Minibinder design against Scheffersomyces Phhb

Target sequence, Phhb protein: MSKLLGSKVVLEQLKVINSLGKTNRWSLQPLATNNGSSYLTAKYQLKTFKTTWKFLNEVAKTADELRHHPTIETTYNKIDIKLTTHDEENHVTELDLELAKAIEEIYTTKFDKSAS

Starting binder, 63 residues: QWEGEVDPGNGTVTLRDRRYRPPWVLRVRLVPPFLPAEIVFGGYRLRLSAETRRAMARAAARQ

The two are predicted to dock like this:
């Protein structure tokens, strides 16, 4: 059983991911189950409705390239992203971490000009 | 591939990509004044009628 060890690796990788934007926006959250299931989550807020949709479409391209999908909820300029792997009984996997990193890179390099 | 479902009473649009199992889901809440005539996501275009946008505005006003 490696899911507990995967949790330690997940937390270490989240520190790396969050360092890209000098933030703590990506976190690991438990699901209400006894099997250690969990998801990665982050909230993004863009400046405008139009910019928000540009960001969402960049995320869509990246998710398609990785063949891994997030759950996304958006209202106006706010985005809530959740990542888990359903085929792994809703445990976080390397694909979830890879997608979270790619999303944070998209944001920090193309959409967050204040961090430059 | 992408499919769109509109729920004007809740002000929501749900987009699904059937290439995945379970389907990839984008859930959108549209609130005034940002009720566009169309949503474009991942190459998919979903048009929203004026009647639909009016219904969404009414739903948002109940908040």
């Amino acid at each position: 059983m490696s899911k507990l060890l995967g949790s330690k690796v997940v937390l270490e990788q989240l520190k790396v991911i969050n360092s890209l934007g000098k933030t703590n926006r990506w976190s690991l959250q438990p699901l209400a189950t006894n099997n250690g299931s969990s998801y990665l989550t982050a909230k993004y807020q863009l400046k405008t409705f139009k910019t928000t949709w540009k960001f969402l479409n960049e995320v869509a391209k990246t998710a398609d390239e990785l063949r891994h999908h997030p759950t996304i909820e958006t209202t106006y300029n706010k985005i809530d992203i959740k990542l888990t792997t359903h085929d792994e009984e809703n445990h976080v996997t390397e694909l979830d971490l890879e997608l979270a990193k790619a999303i944070e890179e998209i944001y920090t390099t193309k959409f967050d000009k204040s961090a430059s | 591939q992408w499919e769109g479902e509109v729920d004007p009473g809740n002000g929501t649009v749900t987009l699904r990509d059937r290439r995945y199992r379970p389907p990839w889901v984008l859930r959108v809440r549209l609130v005034p004044p940002f009720l566009p005539a169309e949503i474009v996501f991942g190459g998919y275009r979903l048009r929203l009628s004026a009647e639909t946008r009016r219904a969404m505005a009414r739903a948002a006003a109940r908040q």

The target site combines a helical face (Phe49, Trp53, Leu56, Asn57, Ala60, Ala63, Asp64), a strand from Thr71 to Thr75, and loop residues including Arg67 to Pro70, Tyr76 and His86. The binder's third strand pairs with the target strand, and its fourth meets the helical face. Below, residues numbered 49 and above are the target's, and lower numbers are the binder's. All structures and binding outcomes are computed predictions, not laboratory measurements.

1. The first design combines Val28Ile and Leu30Phe. Val28 rests against target Trp53 and Thr74, while Leu30 grazes Phe49. Predicted binding trails that of the starting design. Both new side chains keep the same partners, so the added bulk may crowd the strand without gaining anything.

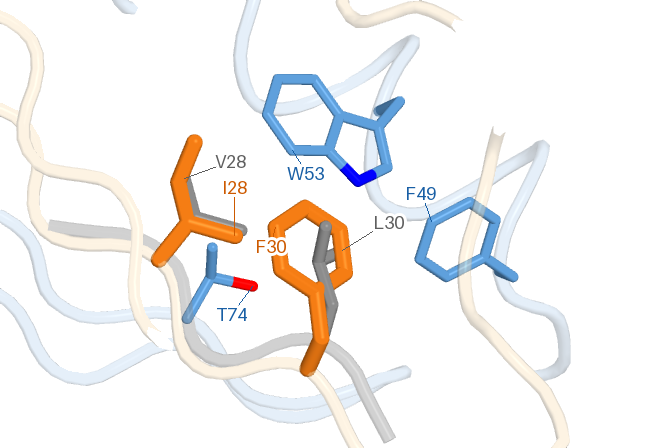
Val28Ile and Leu30Phe with target Phe49, Trp53 and Thr74, showing old side chains in gray, new ones in orange and target residues in blue. Here and below, any dashes link polar atoms that lie close in one sampled model; the text counts only contacts that most of the models share.

2. Val40Ala and Phe41Trp alter the fourth strand, where the Val40 backbone hydrogen-bonds to target Asn57 and Phe41 lies on Trp53, Leu56 and Ala60. Predicted affinity goes down. These contacts persist, but binder Trp24 loses its packing and hydrogen bond with Pro70 and now touches Asp64. The larger ring at 41 may displace it, though Ala40 could also contribute.

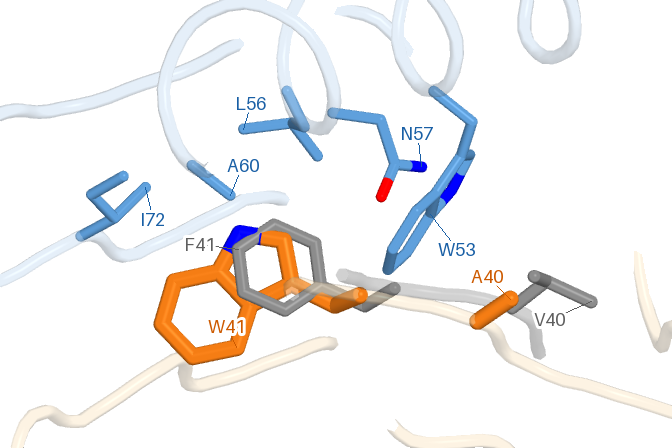
Phe41Trp and Val40Ala with target Trp53, Leu56, Asn57, Ala60 and Ile72.

3. Ile39Tyr replaces a branched side chain that sits against target Trp53. The model classes the change as affinity-reducing. Tyrosine still meets Trp53, but its long, flat ring probably fits the space less well.

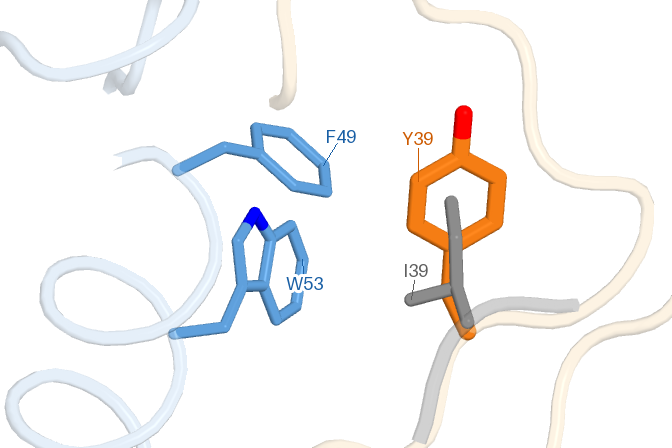
Ile39Tyr with target Phe49 and Trp53.

4. Ala37Arg changes a loop residue with no lasting target contact. It leaves predicted binding about unchanged. Arginine finds no partner either, which likely explains the indifference. The starting sequence remains the working design.

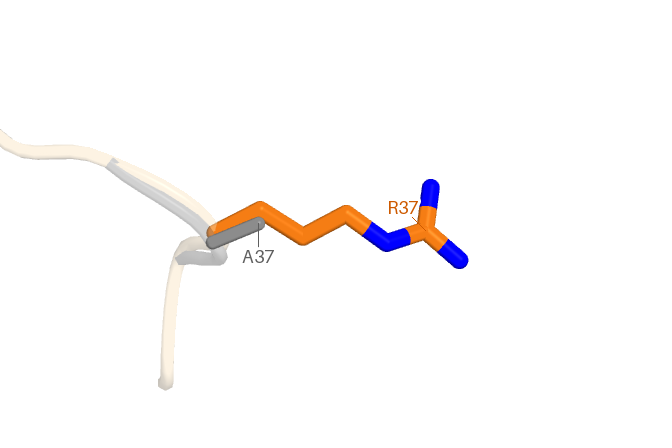
Ala37Arg, with no target residue near enough to draw.

5. This design pairs Pro33Gly with Val40Asp. Loop residue Pro33 makes no consistent target contact, and Val40 bonds to target Asn57 through its backbone. Modelled binding falls behind that of the working design. Gly33 also stays clear, Asp40 keeps the bond, and binder Val31 gains contact with Tyr76. The contacts do not explain the loss; glycine may loosen the loop, or aspartate, a poor strand former, may unsettle the fold.

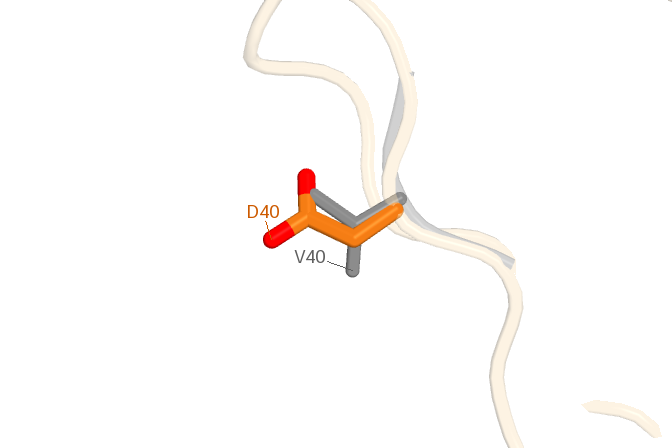
Val40Asp, with no target residue within drawing range.

6. Tyr20Asn and Leu26Phe come together. Tyr20 leans on target His69, and Leu26 sits against Trp53 and Ile72. Predicted affinity drops. Asn20 loses touch with the target, while Phe26 keeps its partners and adds Leu56. Either the missing ring at 20 or crowding at 26 could be responsible.

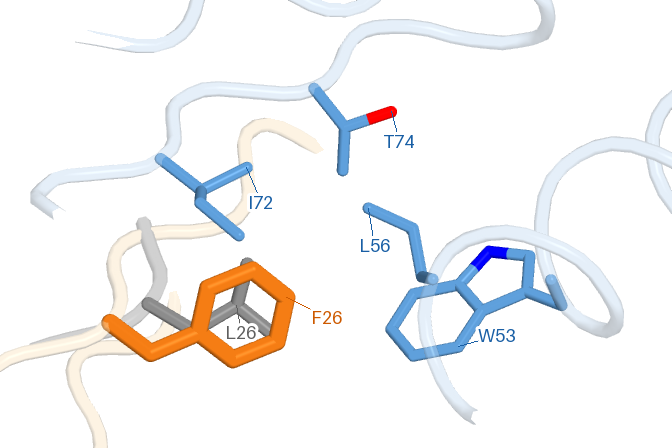
Leu26Phe with target Trp53, Leu56, Ile72 and Thr74.

7. Leu26Glu puts an acid in place of the leucine contacting target Trp53 and Ile72. The prediction is that it reduces affinity. Glu26 retains Ile72 and hydrogen-bonds to Thr74, but loses Trp53. That bond probably cannot repay the lost packing and the cost of burying a charge in nonpolar surroundings.

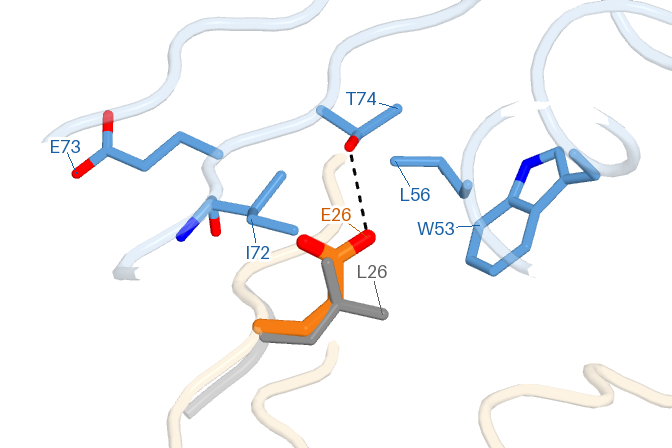
Leu26Glu with target Trp53, Leu56, Ile72, Glu73 and Thr74.

8. Ile39Leu and Phe41Leu change two neighbors of target Trp53; Phe41 also covers Leu56 and Ala60. Together they leave computed binding much the same and are not kept. Leu39 stays on Trp53, whereas Leu41 exchanges its former partners for Asn57. This face seems to accept medium-sized aliphatic groups, although the changes could be offsetting each other.

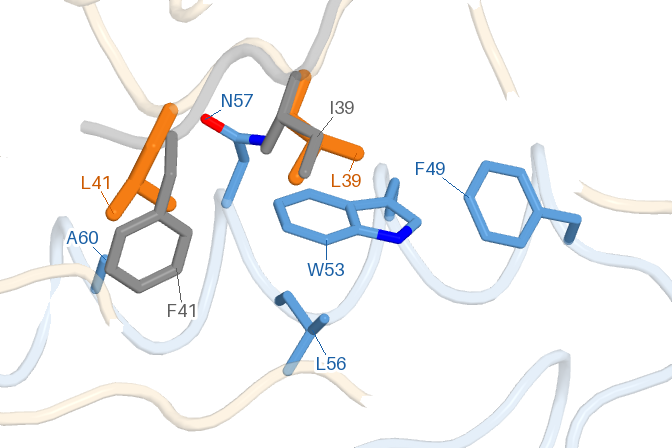
Phe41Leu and Ile39Leu with target Phe49, Trp53, Leu56, Asn57 and Ala60.

9. Trp24Phe shrinks a ring that contacts target Ala60, Ala63, His69 and Pro70 and hydrogen-bonds to the Pro70 backbone. Predicted binding surpasses that of the working design, and the change is carried forward. Phe24 keeps the packing without the hydrogen bond. The smaller ring presumably fits well enough between helix and loop to outweigh that loss.

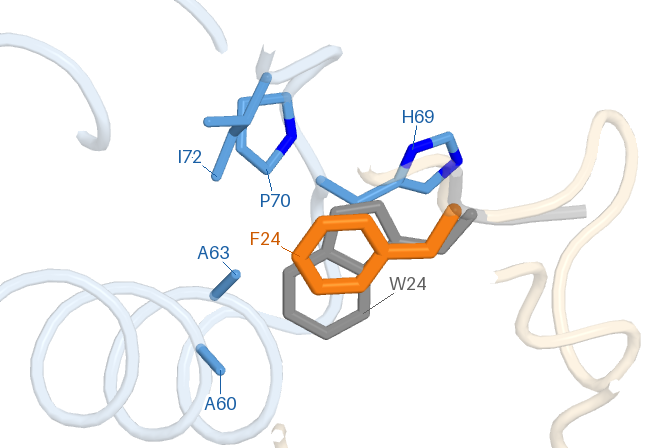
Trp24Phe with target Ala60, Ala63, His69, Pro70 and Ile72.

10. Phe24Trp is combined with Val25Leu. Phe24 occupies the pocket just described, and Val25 pairs its backbone with target Ile72. Expected affinity goes down. Trp24 recovers the Pro70 hydrogen bond, and Leu25 maintains the pairing. The result agrees with design 9 in favoring phenylalanine, but the share due to Leu25 is unknown.

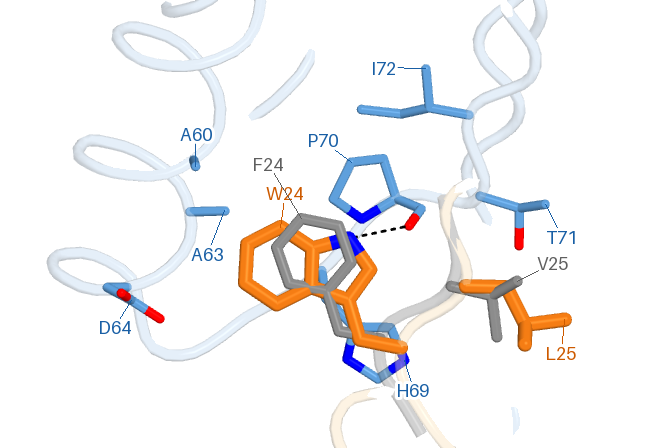
Phe24Trp and Val25Leu with target Ala60, Ala63, His69, Pro70, Thr71 and Ile72.

11. Val28Ile, now alone, enlarges the residue against target Trp53 and Thr74. It is predicted to be affinity-reducing. Ile28 keeps these partners, but binder Leu30 comes away from Phe49. The extra methyl group may nudge the strand out of place.

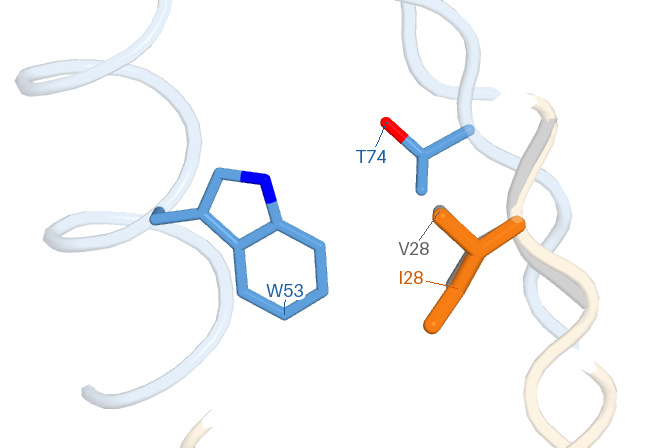
Val28Ile with target Trp53 and Thr74.

12. Phe24Ile removes the ring lying on target Ala60, Ala63, His69 and Pro70. The change weakens predicted binding. Ile24 reaches only His69, so this shorter, branched side chain apparently leaves much of the pocket empty.

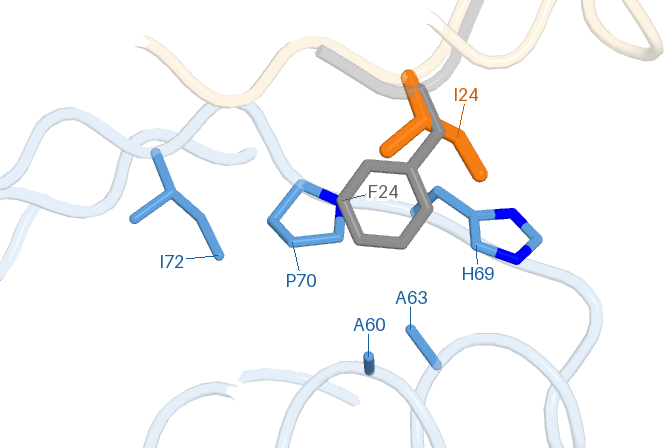
Phe24Ile with target Ala60, Ala63, His69, Pro70 and Ile72.

13. Pro36Glu replaces a loop proline resting on target Phe49. Predicted binding falls far below that of the working design. Glu36 still touches Phe49, and contacts even appear elsewhere: a backbone bond from binder Val25 to Pro70, a salt bridge from Arg29 to Glu73, and packing of Phe41 on Asn57. These gains do not account for the outcome. Proline probably shapes the loop and offers Phe49 a better surface than a charged side chain can.

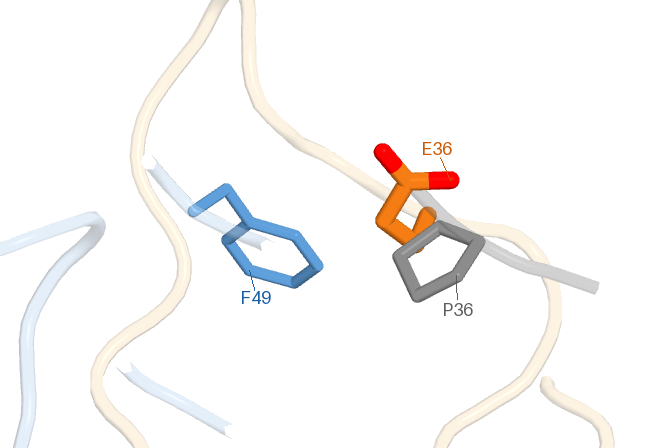
Pro36Glu with target Phe49.

14. Ile39Val trims one carbon from the side chain against target Trp53. Predicted affinity goes down sharply. Val39 still touches Trp53, so the contacts alone do not explain so large a drop. With tyrosine also disfavored and leucine tolerated in design 8, the position seems to need an aliphatic group of isoleucine's size.

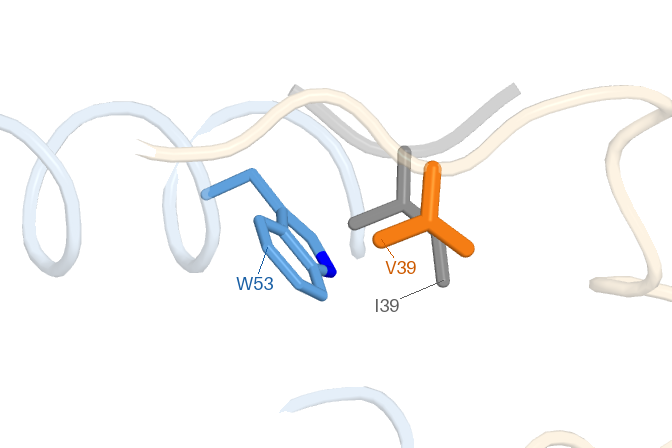
Ile39Val with target Trp53.

15. Tyr20Trp and Phe34His alter separate loops. In the working design, Tyr20 contacts target His69 and hydrogen-bonds to Asp64, while Phe34 meets Phe49 and Tyr76. The model classes the pair as affinity-enhancing, and both changes are kept. Trp20 gives up the Asp64 bond but spans Arg67 and His69; His34 keeps the old partners. Broader coverage of the target loop by tryptophan is a plausible cause, but neither change is tested alone.

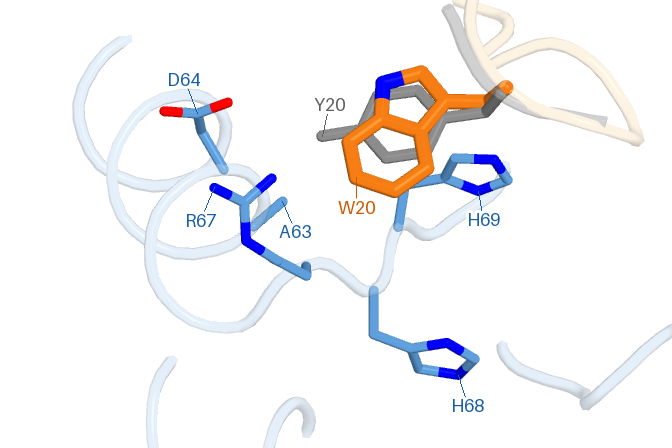
Tyr20Trp with target Ala63, Asp64, Arg67, His68 and His69.

16. Val28Ile is made in the updated working design, where valine still sits against target Trp53 and Thr74. It weakens modelled binding. The partners are unchanged, but a decline in every design containing Ile28 suggests there is little room beyond valine.

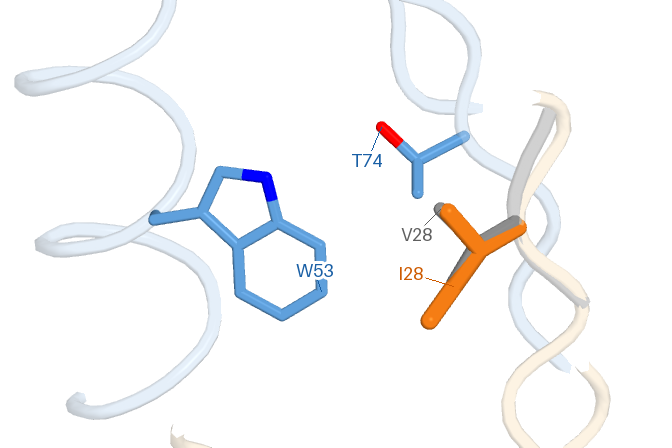
Val28Ile with target Trp53 and Thr74.

17. Phe24Met substitutes a flexible chain for the ring, which now contacts target Ala60, Ala63, His69, Pro70 and Ile72. Predicted binding trails that of the working design. Met24 loses Ala63 and Ile72, and binder Pro22 loses its backbone hydrogen bond to His69. A rigid ring of moderate size likely fills the pocket better and steadies the adjoining loop.

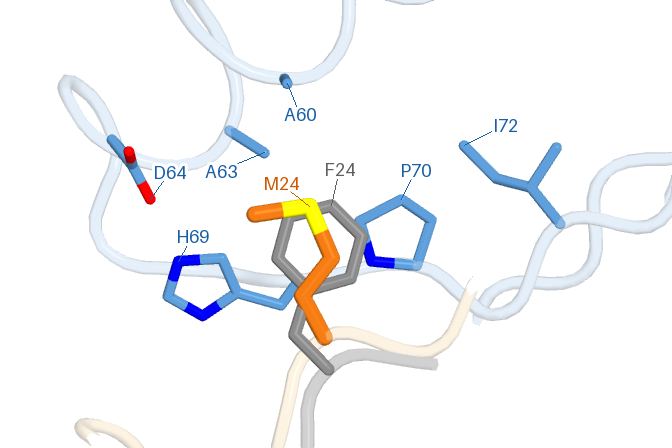
Phe24Met with target Ala60, Ala63, Asp64, His69, Pro70 and Ile72.

18. Gly42Ala adds a methyl group to a loop residue whose backbone hydrogen-bonds to target Asn57. Predicted affinity goes up, and the change is kept. Ala42 holds the same bond and gains no new partner. Alanine may help by restricting the backbone to a shape suited to that bond.

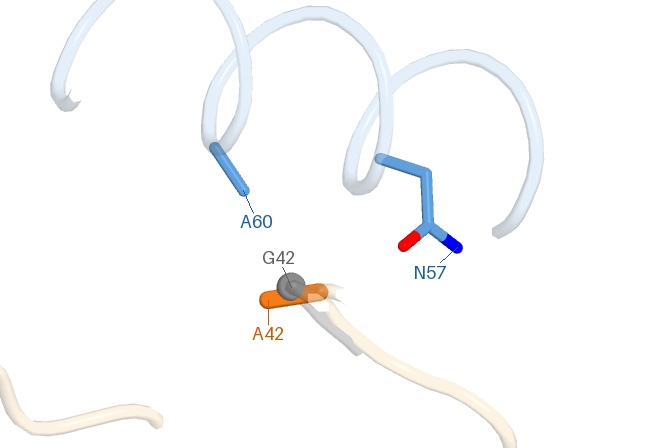
Gly42Ala with target Asn57 and Ala60.

Design 18 is the best overall, carrying Tyr20Trp, Trp24Phe, Phe34His and Gly42Ala. Its interface is modelled with confidence, and its predicted binding is far better than that of the start.

Final sequence: QWEGEVDPGNGTVTLRDRRWRPPFVLRVRLVPPHLPAEIVFAGYRLRLSAETRRAMARAAARQ

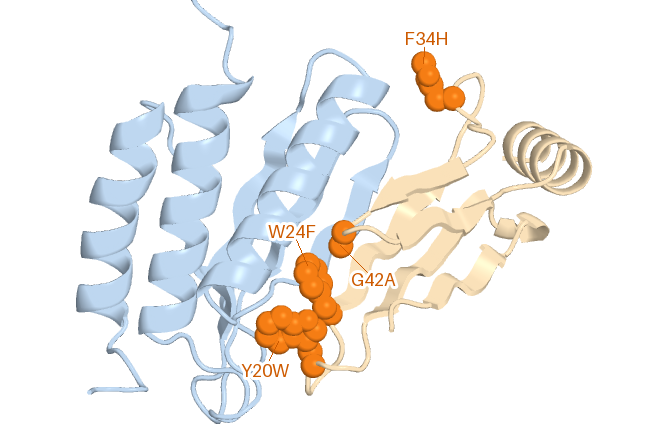
The final complex, with the target in pale blue, the binder in pale orange and side chains that differ from the start as orange spheres.

The predictions favor a binder that pairs the backbone of residues 25, 27 and 29 with target Ile72 and Thr74, with closely fitted nonpolar side chains alongside. Around target Trp53, they favor leucine at 26, valine at 28 and isoleucine at 39, with phenylalanine at 41; leucines at 39 and 41 are tolerated together. The pocket formed by target Ala60, Ala63, His69 and Pro70 prefers phenylalanine at 24 to tryptophan, isoleucine or methionine. Proline at 36 suits target Phe49, and alanine at 42 suits the backbone bond to Asn57. Tryptophan at 20, over the target's Arg67 to His69 loop, and histidine at 34, by Phe49 and Tyr76, are favored as a pair.

The predictions argue most strongly against glutamate at 36 and valine at 39, and also against an acid at 26, isoleucine at 28 and tyrosine at 39. At this site, a good nonpolar fit appears to matter more than an extra side-chain hydrogen bond.